The starting design was a 77-residue minibinder that laid two helices against the glycine cleavage system H protein.

Target sequence: MTTYYTAEHEWIRVEGDVGTVGITKFAAEKLGDVVFVELPDAGKKVKKEGDMAVVESVKAASDVYAPVSGDVVEANASIVDDPATVNADPEGGGWFVKLKLLNAGELSGLMDKAAYDKFCAEQ

Starting design: SLSPAQDAEREYQIARSLRTMAKIKERMAQRRAEFRALQAEQTPASEARMLEIRRILRNLYAAYQMIEQRVEDLEAL

The predicted pose of the binder on its target:
């Protein structure tokens, strides 16, 4: 099980051919209180860097992009009903979707945790 | 006053916020319909879900009001 990060502050945790996707603690803190989340339906196809979800906070709306191309196999109903979970547990229970990966090679362009931490420190 | 770029960003944020407000109202309608369907069941499970729906509706309404205030603030710029 390996976690990768994007420059847009998404994470993907990969186990086999399925990746769980969410936003990082850094992103959740920068957004402020999340009040509404729009997730794709199961069955939707997403492309790397393409639109995947929308997060509305008290400050603004923010787009969440797919870290890699894949098929949405599950969307987290819990954060739709309780968006504050995104702030409370962004890298755990605050996950957004599970993707079945179409091209595992797309992971090679993403950051590991050490690179992501350095990227955030330089922000 | 606002630059052309700042004004375009303002208008974009207003439009996005209005779309979200409409989506919140749609989700509230869905939760109200779910609540009404559960009223007929009268089981411990249906009662627990009905309580949860009341919380969800309260939070959606609060989110709607907050986003509505943001639109009003942006319109006043």
């Amino acid at each position: 099980m390996t976690t990768y990060y994007t420059a847009e502050h998404e994470w993907i945790r990969v186990e086999g051919d399925v990746g769980t996707v969410g936003i990082t603690k850094f992103a959740a803190e920068k957004l402020g209180d999340v009040v509404f989340v729009e997730l794709p339906d199961a069955g939707k196809k997403v492309k790397k860097e393409g639109d995947m979800a929308v997060v509305e906070s008290v400050k603004a709306a923010s787009d969440v992009y797919a870290p890699v191309s894949g098929d949405v196999v599950e969307a987290n109903a819990s954060i739709v009903d309780d968006p504050a979970t995104v702030n409370a547990d962004p890298e755990g229970g605050g996950w957004f979707v599970k993707l079945k990966l179409l091209n595992a090679g797309e992971l090679s362009g993403l950051m590991d945790k050490a690179a992501y931490d350095k990227f955030c420190a330089e922000q | 006053s606002l630059s052309p770029a700042q004004d375009a960003e303002r208008e974009y944020q207003i439009a996005r916020s209005l779309r979200t407000m409409a989506k919140i109202k749609e989700r509230m309608a869905q939760r109200r319909a779910e609540f009404r369907a559960l009223q007929a069941e009268q089981t411990p499970a249906s009662e627990a879900r009905m309580l949860e729906i009341r919380r969800i509706l309260r939070n959606l309404y609060a989110a709607y009001q907050m986003i509505e205030q943001r639109v009003e603030d942006l319109e006043a710029l």

On the binder's first helix, T20, K23, I24 and R27 gathered around target F36, while R16 and K23 formed salt bridges with target D63 and E38, respectively. The second helix ran from R49, paired with target D81, past target V35 and V58, to R70, paired with target E56. Target residues are always labelled as such here; all others are the binder's.

All structures and binding effects described here came from calculation rather than experiment. Each mutant was compared with the parent sequence, meaning the best design up to that point.

The first mutant combined R16N and I56H. R16 had bridged to target D63 and lain against target A61, and I56 had touched target D81. Predicted binding was much weaker. H56 kept its contact, but the short, neutral N16 only grazed the target, and R49 also lost its salt bridge. Losing those charge pairs probably outweighed new hydrogen bonds from Y12 and Q13.

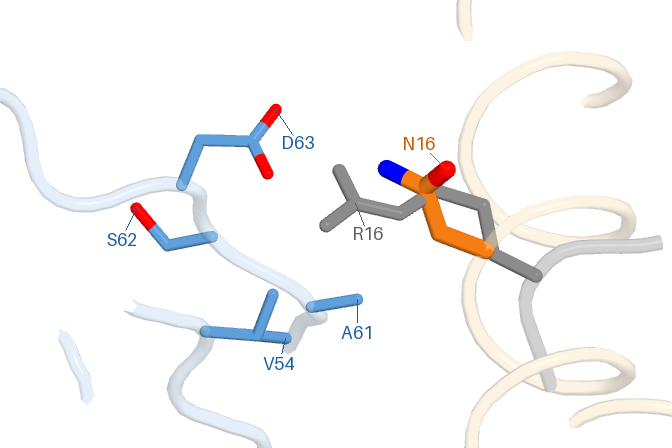
R16N near target A61 and D63, with the old side chain gray, the new one orange and target residues blue. Only one of the repeated predictions is pictured each time, with dashes for its possible hydrogen bonds; the description keeps to bonds found in a majority of the models.

K23W and I67M replaced a lysine that met target F36 and E38 and an isoleucine beside target E56. This mutant scored far below the parent sequence. W23 additionally reached target V54 but could not form a salt bridge, and M67 hardly met target E56. R27 took over the pairing with target E38, so the contacts do not fully explain the loss.

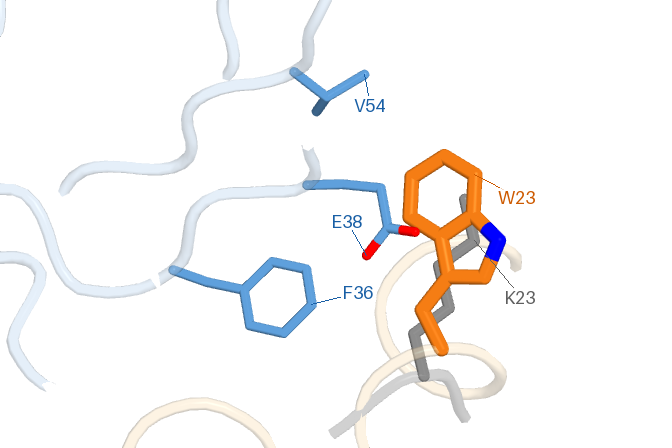
K23W beside target F36, E38 and V54.

Next came I24M, at a contact with target F36, and R49L, at the salt bridge to target D81. The pair underperformed in silico. M24 still touched the aromatic ring, whereas L49 had no lasting contact. The missing charge pair was a plausible cause, though flexible methionine may also have fitted less well.

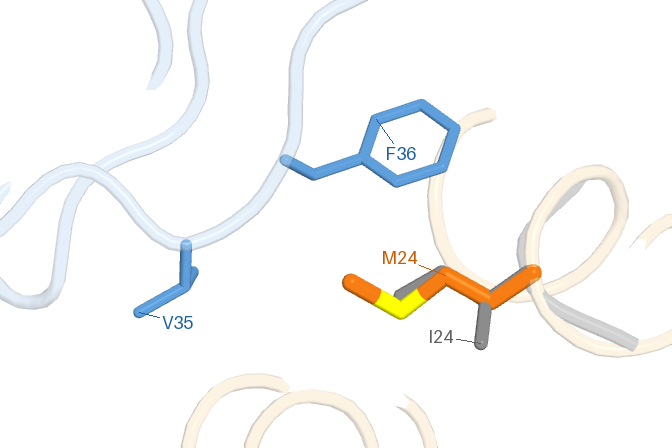
I24M beside target V35 and F36.

Another mutant carried R27W, R55K and M66V. R27 had touched target F36 and V80 and hydrogen-bonded to the backbone of target V37. R55 had brushed target D81 and D82, and M66 had rested on target V35 and V58. Predicted binding was stronger, and this became the parent sequence. W27 spanned target F36, E38 and V80, V66 retained both valine contacts, and K55 stayed peripheral. A broad indole ring may cover this largely nonpolar patch better than arginine, although no mutation was tested alone. The gain came even though R49 and L60 lost their contacts.

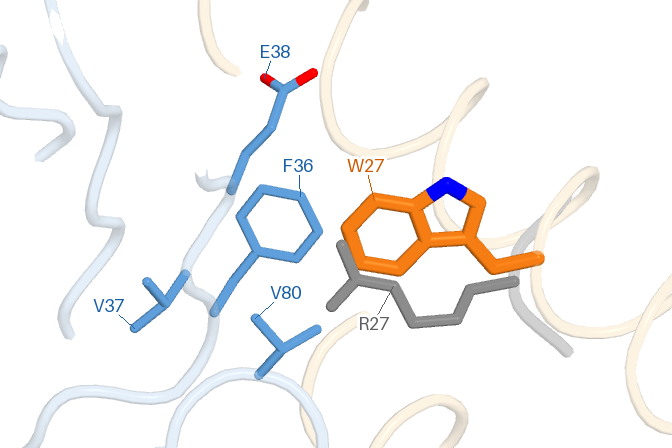
R27W among target F36, V37, E38 and V80.

S17A, I56M and V66A altered a hydrogen bond to target E56, a contact with target D81 and the contact with target V35 and V58, respectively. The mutant scored far below its parent. M56 still reached the target, but A17 lost the hydrogen bond and A66 only skimmed the valines. Alanine was probably too small to fill that hydrophobic spot.

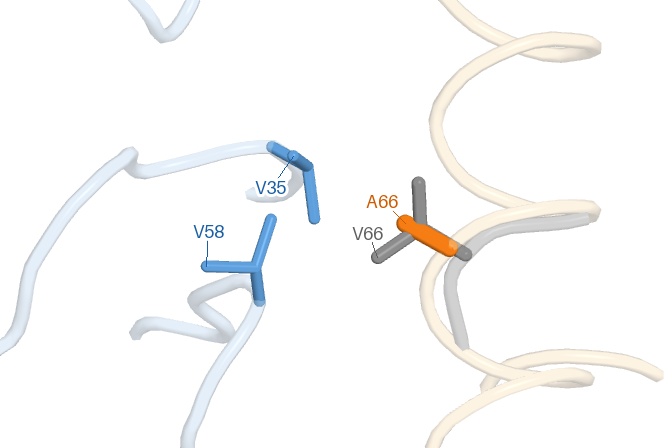
V66A opposite target V35 and V58.

T20I was then paired with I67M. T20 had touched target F36 and hydrogen-bonded to target E56, while I67 had met target V35 and E56. This mutant outperformed the parent sequence in silico and replaced it. I20 kept both neighbours without the hydrogen bond, M67 touched target E56, and R16 gained a salt bridge to that glutamate. Exchanging a hydroxyl for hydrocarbon plausibly suited target F36 while leaving the carboxylate to arginine. I67M had also appeared in a losing mutant, so its own effect remained unclear.

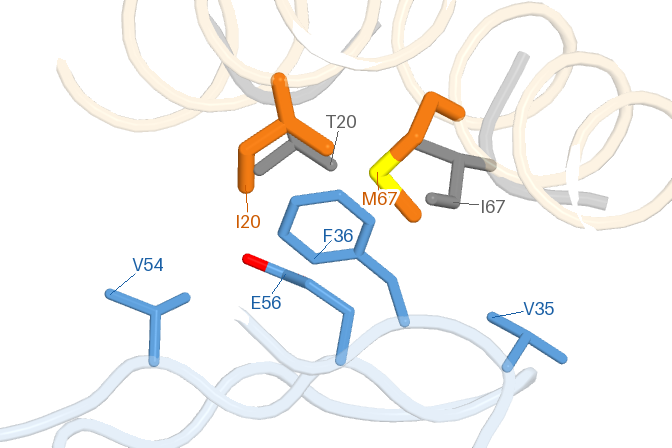
T20I and I67M around target V35, F36 and E56.

R16K, I24L and M67H changed the arginine now bridging target E56 and D63, the isoleucine on target F36 and the methionine on target E56. Predicted binding was far weaker. The mutant could not be placed reliably on the target, so its contacts offered no explanation. Even conservative swaps such as lysine for arginine alter reach and shape.

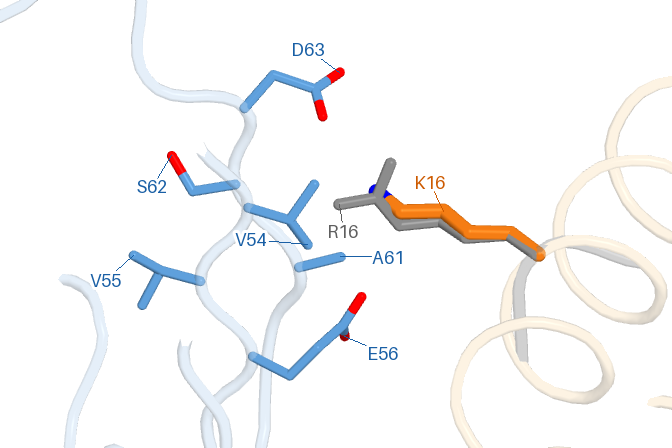
R16K, overlaid on the parent's pose, near target E56, A61 and D63.

M67A and R70Q both involved neighbours of target E56: M67 lay against it, and R70 formed a salt bridge with it while hydrogen-bonding to the backbone of target S57. The mutant badly underperformed in silico. No trustworthy binding pose emerged. Removing bulk and positive charge together may have loosened this end of the second helix.

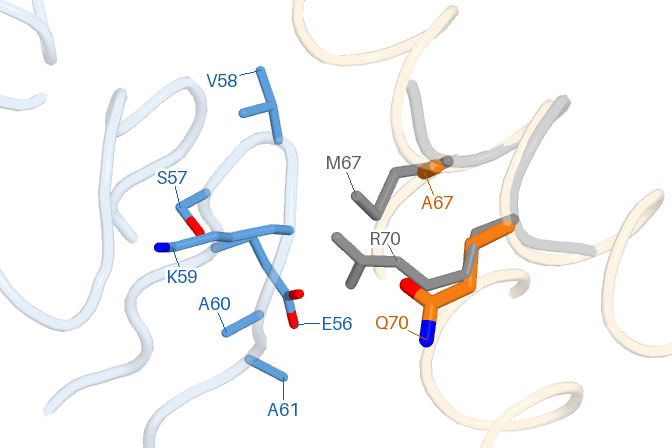
R70Q and M67A, overlaid on the parent's pose, near target E56 and S57.

In the mutant with I20L and I56F, the replaced isoleucines had contacted target F36 and E56, and target D81, respectively. It scored far below the parent sequence. Its placement was uncertain, leaving the cause unresolved. Both replacements remained hydrophobic, which suggested that shape mattered at one or both positions.

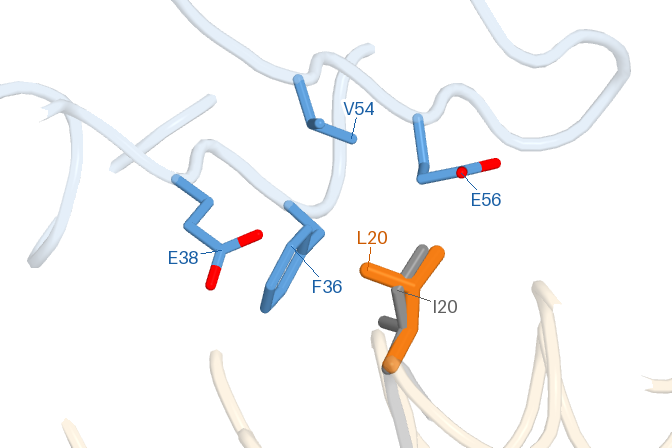
I20L, overlaid on the parent's pose, near target F36 and E56.

N59A removed an amide that hydrogen-bonded to the backbone of target D81, and R70K shortened the side chain holding target E56 and S57. Predicted binding was much weaker. Again the model found no dependable arrangement. Alanine has no side-chain hydrogen-bond donor, and lysine keeps arginine's charge without its broad guanidinium group, so either could have contributed.

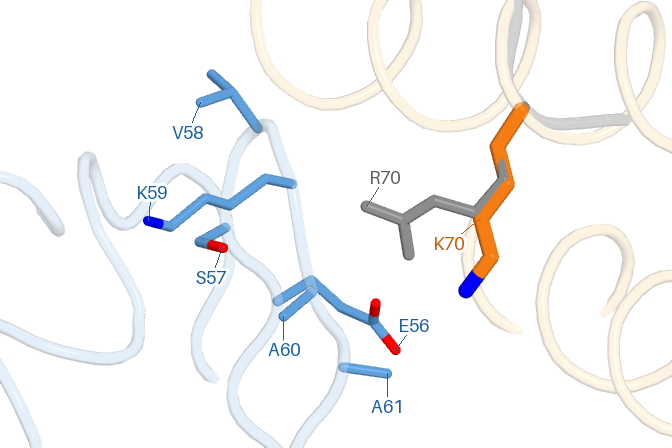
R70K, overlaid on the parent's pose, near target E56 and S57.

W27R and V66M restored starting residues in place of the tryptophan on target F36, E38 and V80 and the valine on target V35 and V58. This mutant scored well below its parent, by a wide margin. R27 regained its backbone hydrogen bond but missed target V80, M66 touched the same valines, and N59 lost its hydrogen bond. Since K55 was still present, the result supported W27, V66 or both as sources of the earlier gain.

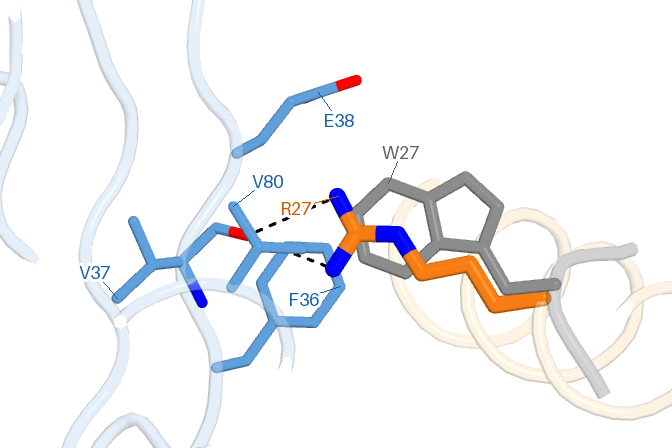
W27R among target F36, V37, E38 and V80.

R54E and L60F changed residues that had no persistent contact with the target in the parent. Predicted binding was stronger, and both mutations were carried forward. E54 stayed clear of the target, F60 lightly brushed target V80 and D81, and R31 gained a salt bridge to target D81. The direct contacts explained little; the larger ring or the reversed charge may have helped to position neighbouring side chains.

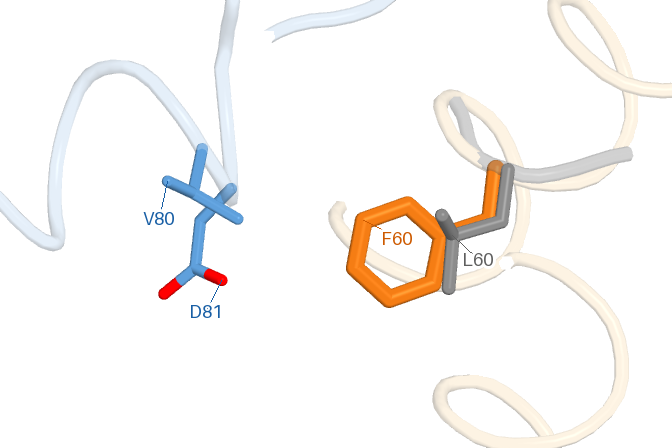
L60F near target V80 and D81.

I56A trimmed the residue against target D81, while R70V replaced the partner of target E56 and S57. The combination scored far below the parent sequence. A56 still touched its aspartate, but V70 made no lasting contact. Valine offers neither charge nor reach, making the loss of the arginine's polar bonds the likelier cause.

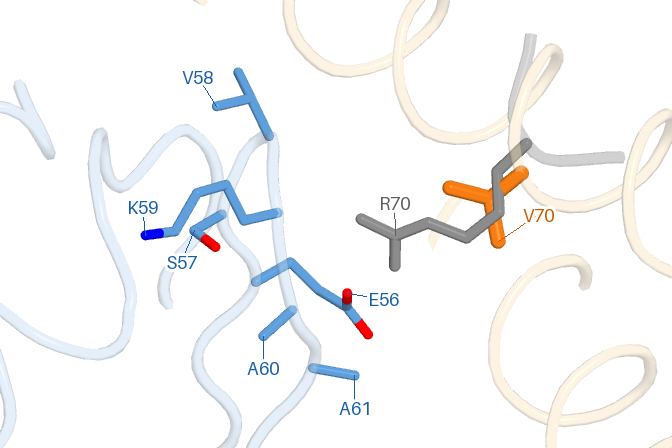
R70V opposite target E56, S57 and V58.

R19S and F60M came next. R19 formed a salt bridge with target E38 in this parent, and F60 lay at the fringe of target V80 and D81. Predicted binding was far weaker. Neither new residue engaged the target steadily. Serine could not replace the charge pair, and methionine may have lacked whatever support the ring provided.

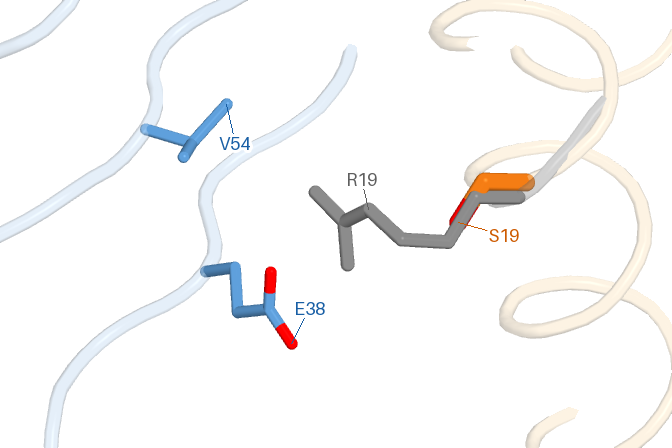
R19S near target E38 and V54.

N59D and A63D put aspartates in place of the hydrogen-bond partner of target D81 and a small residue resting on target V35. The mutant underperformed heavily in silico. Its binding mode was uncertain, so only chemistry could suggest a reason. D59 would bring negative charge close to target D81 and D82, and D63 would press a carboxylate against a nonpolar surface.

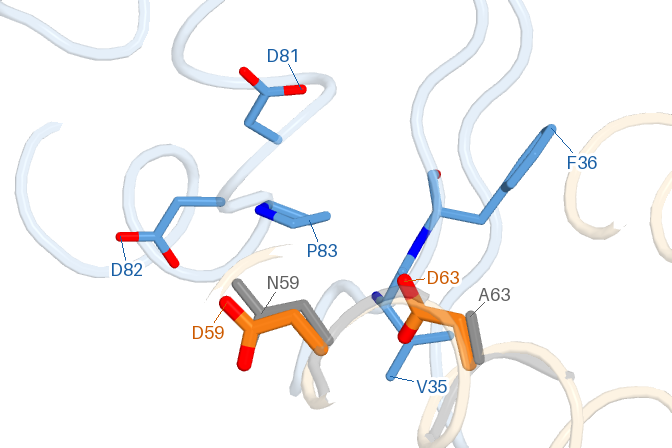
A63D and N59D, overlaid on the parent's pose, near target V35, D81 and D82.

R16K, R19L and F60W altered the bridges to target E56 and D63, the bridge to target E38 and the light contact near target V80. This mutant scored far below the parent sequence. K16 kept its salt bridges but not the contact with target A61, and W60 hydrogen-bonded to the backbone of target V80. L19 disengaged, K23 paired with target E38 instead, and W27 lost touch with that glutamate. Keeping the charge pairs was apparently not enough, perhaps because the packing around them suffered.

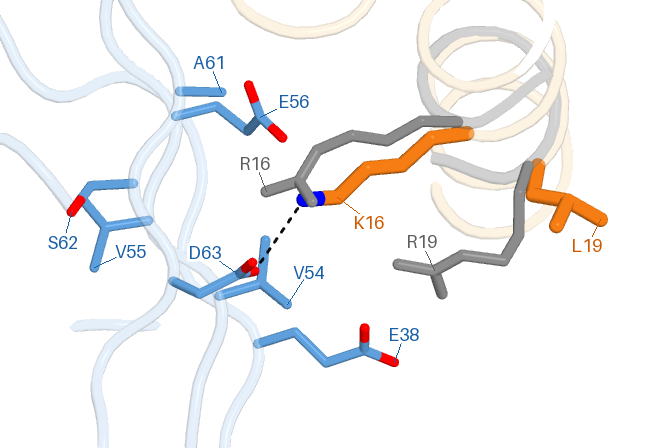
R16K and R19L near target E38, E56 and D63.

W27F reduced the ring covering target F36, E38 and V80, while Q69R changed a residue with no steady contact. Predicted binding was much weaker. F27 retained target F36 and V80 but no longer reached target E38, and R69 remained unengaged. This suggested that tryptophan's size mattered, though an indirect effect of R69 could not be excluded.

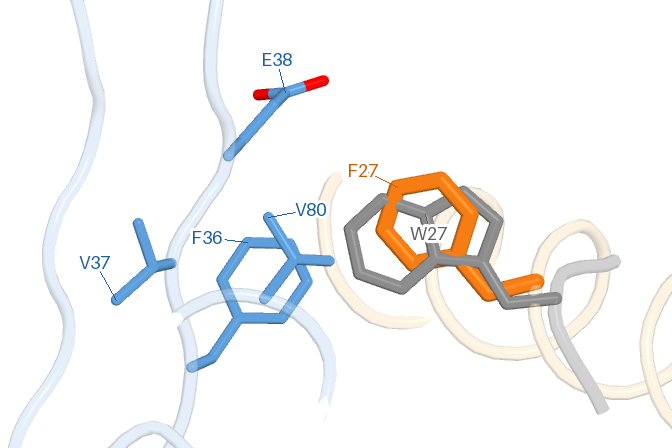
W27F among target F36, E38 and V80.

I20T and M67F replaced the isoleucine against target F36 and E56 and the methionine beside target E56. The mutant scored below its parent. T20 recovered its hydrogen bond and F67 reached target V35, F36 and E56, but V66 lost target V35, and K23 replaced R19 at target E38. The result fitted a preference for isoleucine at position 20, although the bulky F67 may also have disturbed its neighbours.

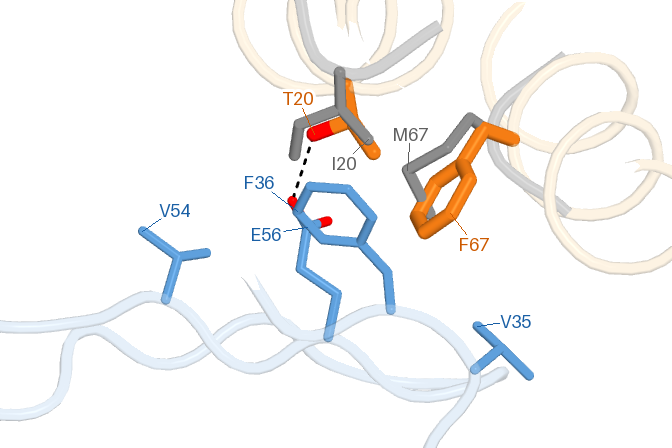
I20T and M67F around target V35, F36 and E56.

The best design was therefore the mutant that introduced R54E and L60F, which also carried T20I, R27W, R55K, M66V and I67M. Its predicted binding was far stronger than that of the starting design, and its interface was modelled with confidence.

Final design: SLSPAQDAEREYQIARSLRIMAKIKEWMAQRRAEFRALQAEQTPASEARMLEIEKILRNFYAAYQVMEQRVEDLEAL

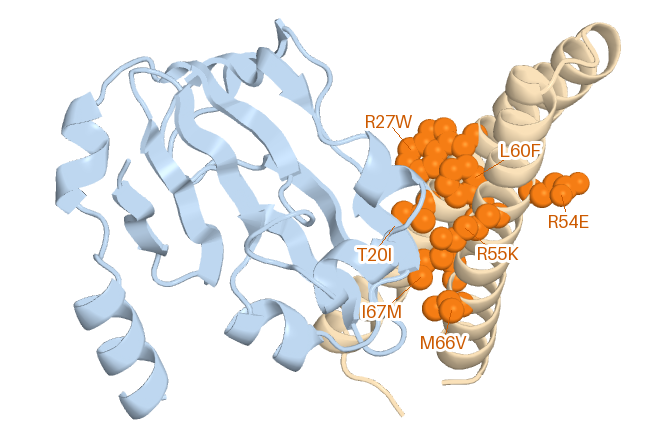
The final complex, with the target pale blue, the binder pale orange and side chains that differ from the start as orange spheres.

For this target, the predictions favored a hydrophobic centre ringed by basic side chains. Target F36 was best covered by I20, I24 and a large aromatic residue, W27, which extended to target E38 and V80. Target V35 and V58 suited compact nonpolar residues, A63 and V66, with M67 alongside against target E56. Around them, R16 paired with target E56 and D63, R70 with target E56 and the backbone of target S57, R19 with target E38, R31 with target D81 and K55 with target D82. I56 and the neutral amide of N59 also engaged target D81, and F60 and E54 were favored as a pair despite little direct contact.

The predictions disfavored replacing the arginines at 16, 19 and 70, even with lysine at 16 or 70, as well as shrinking W27 or V66 and placing acids at 59 and 63. Because every mutant combined mutations, these preferences are inferences, best supported where several mutants agreed, as at positions 27 and 70.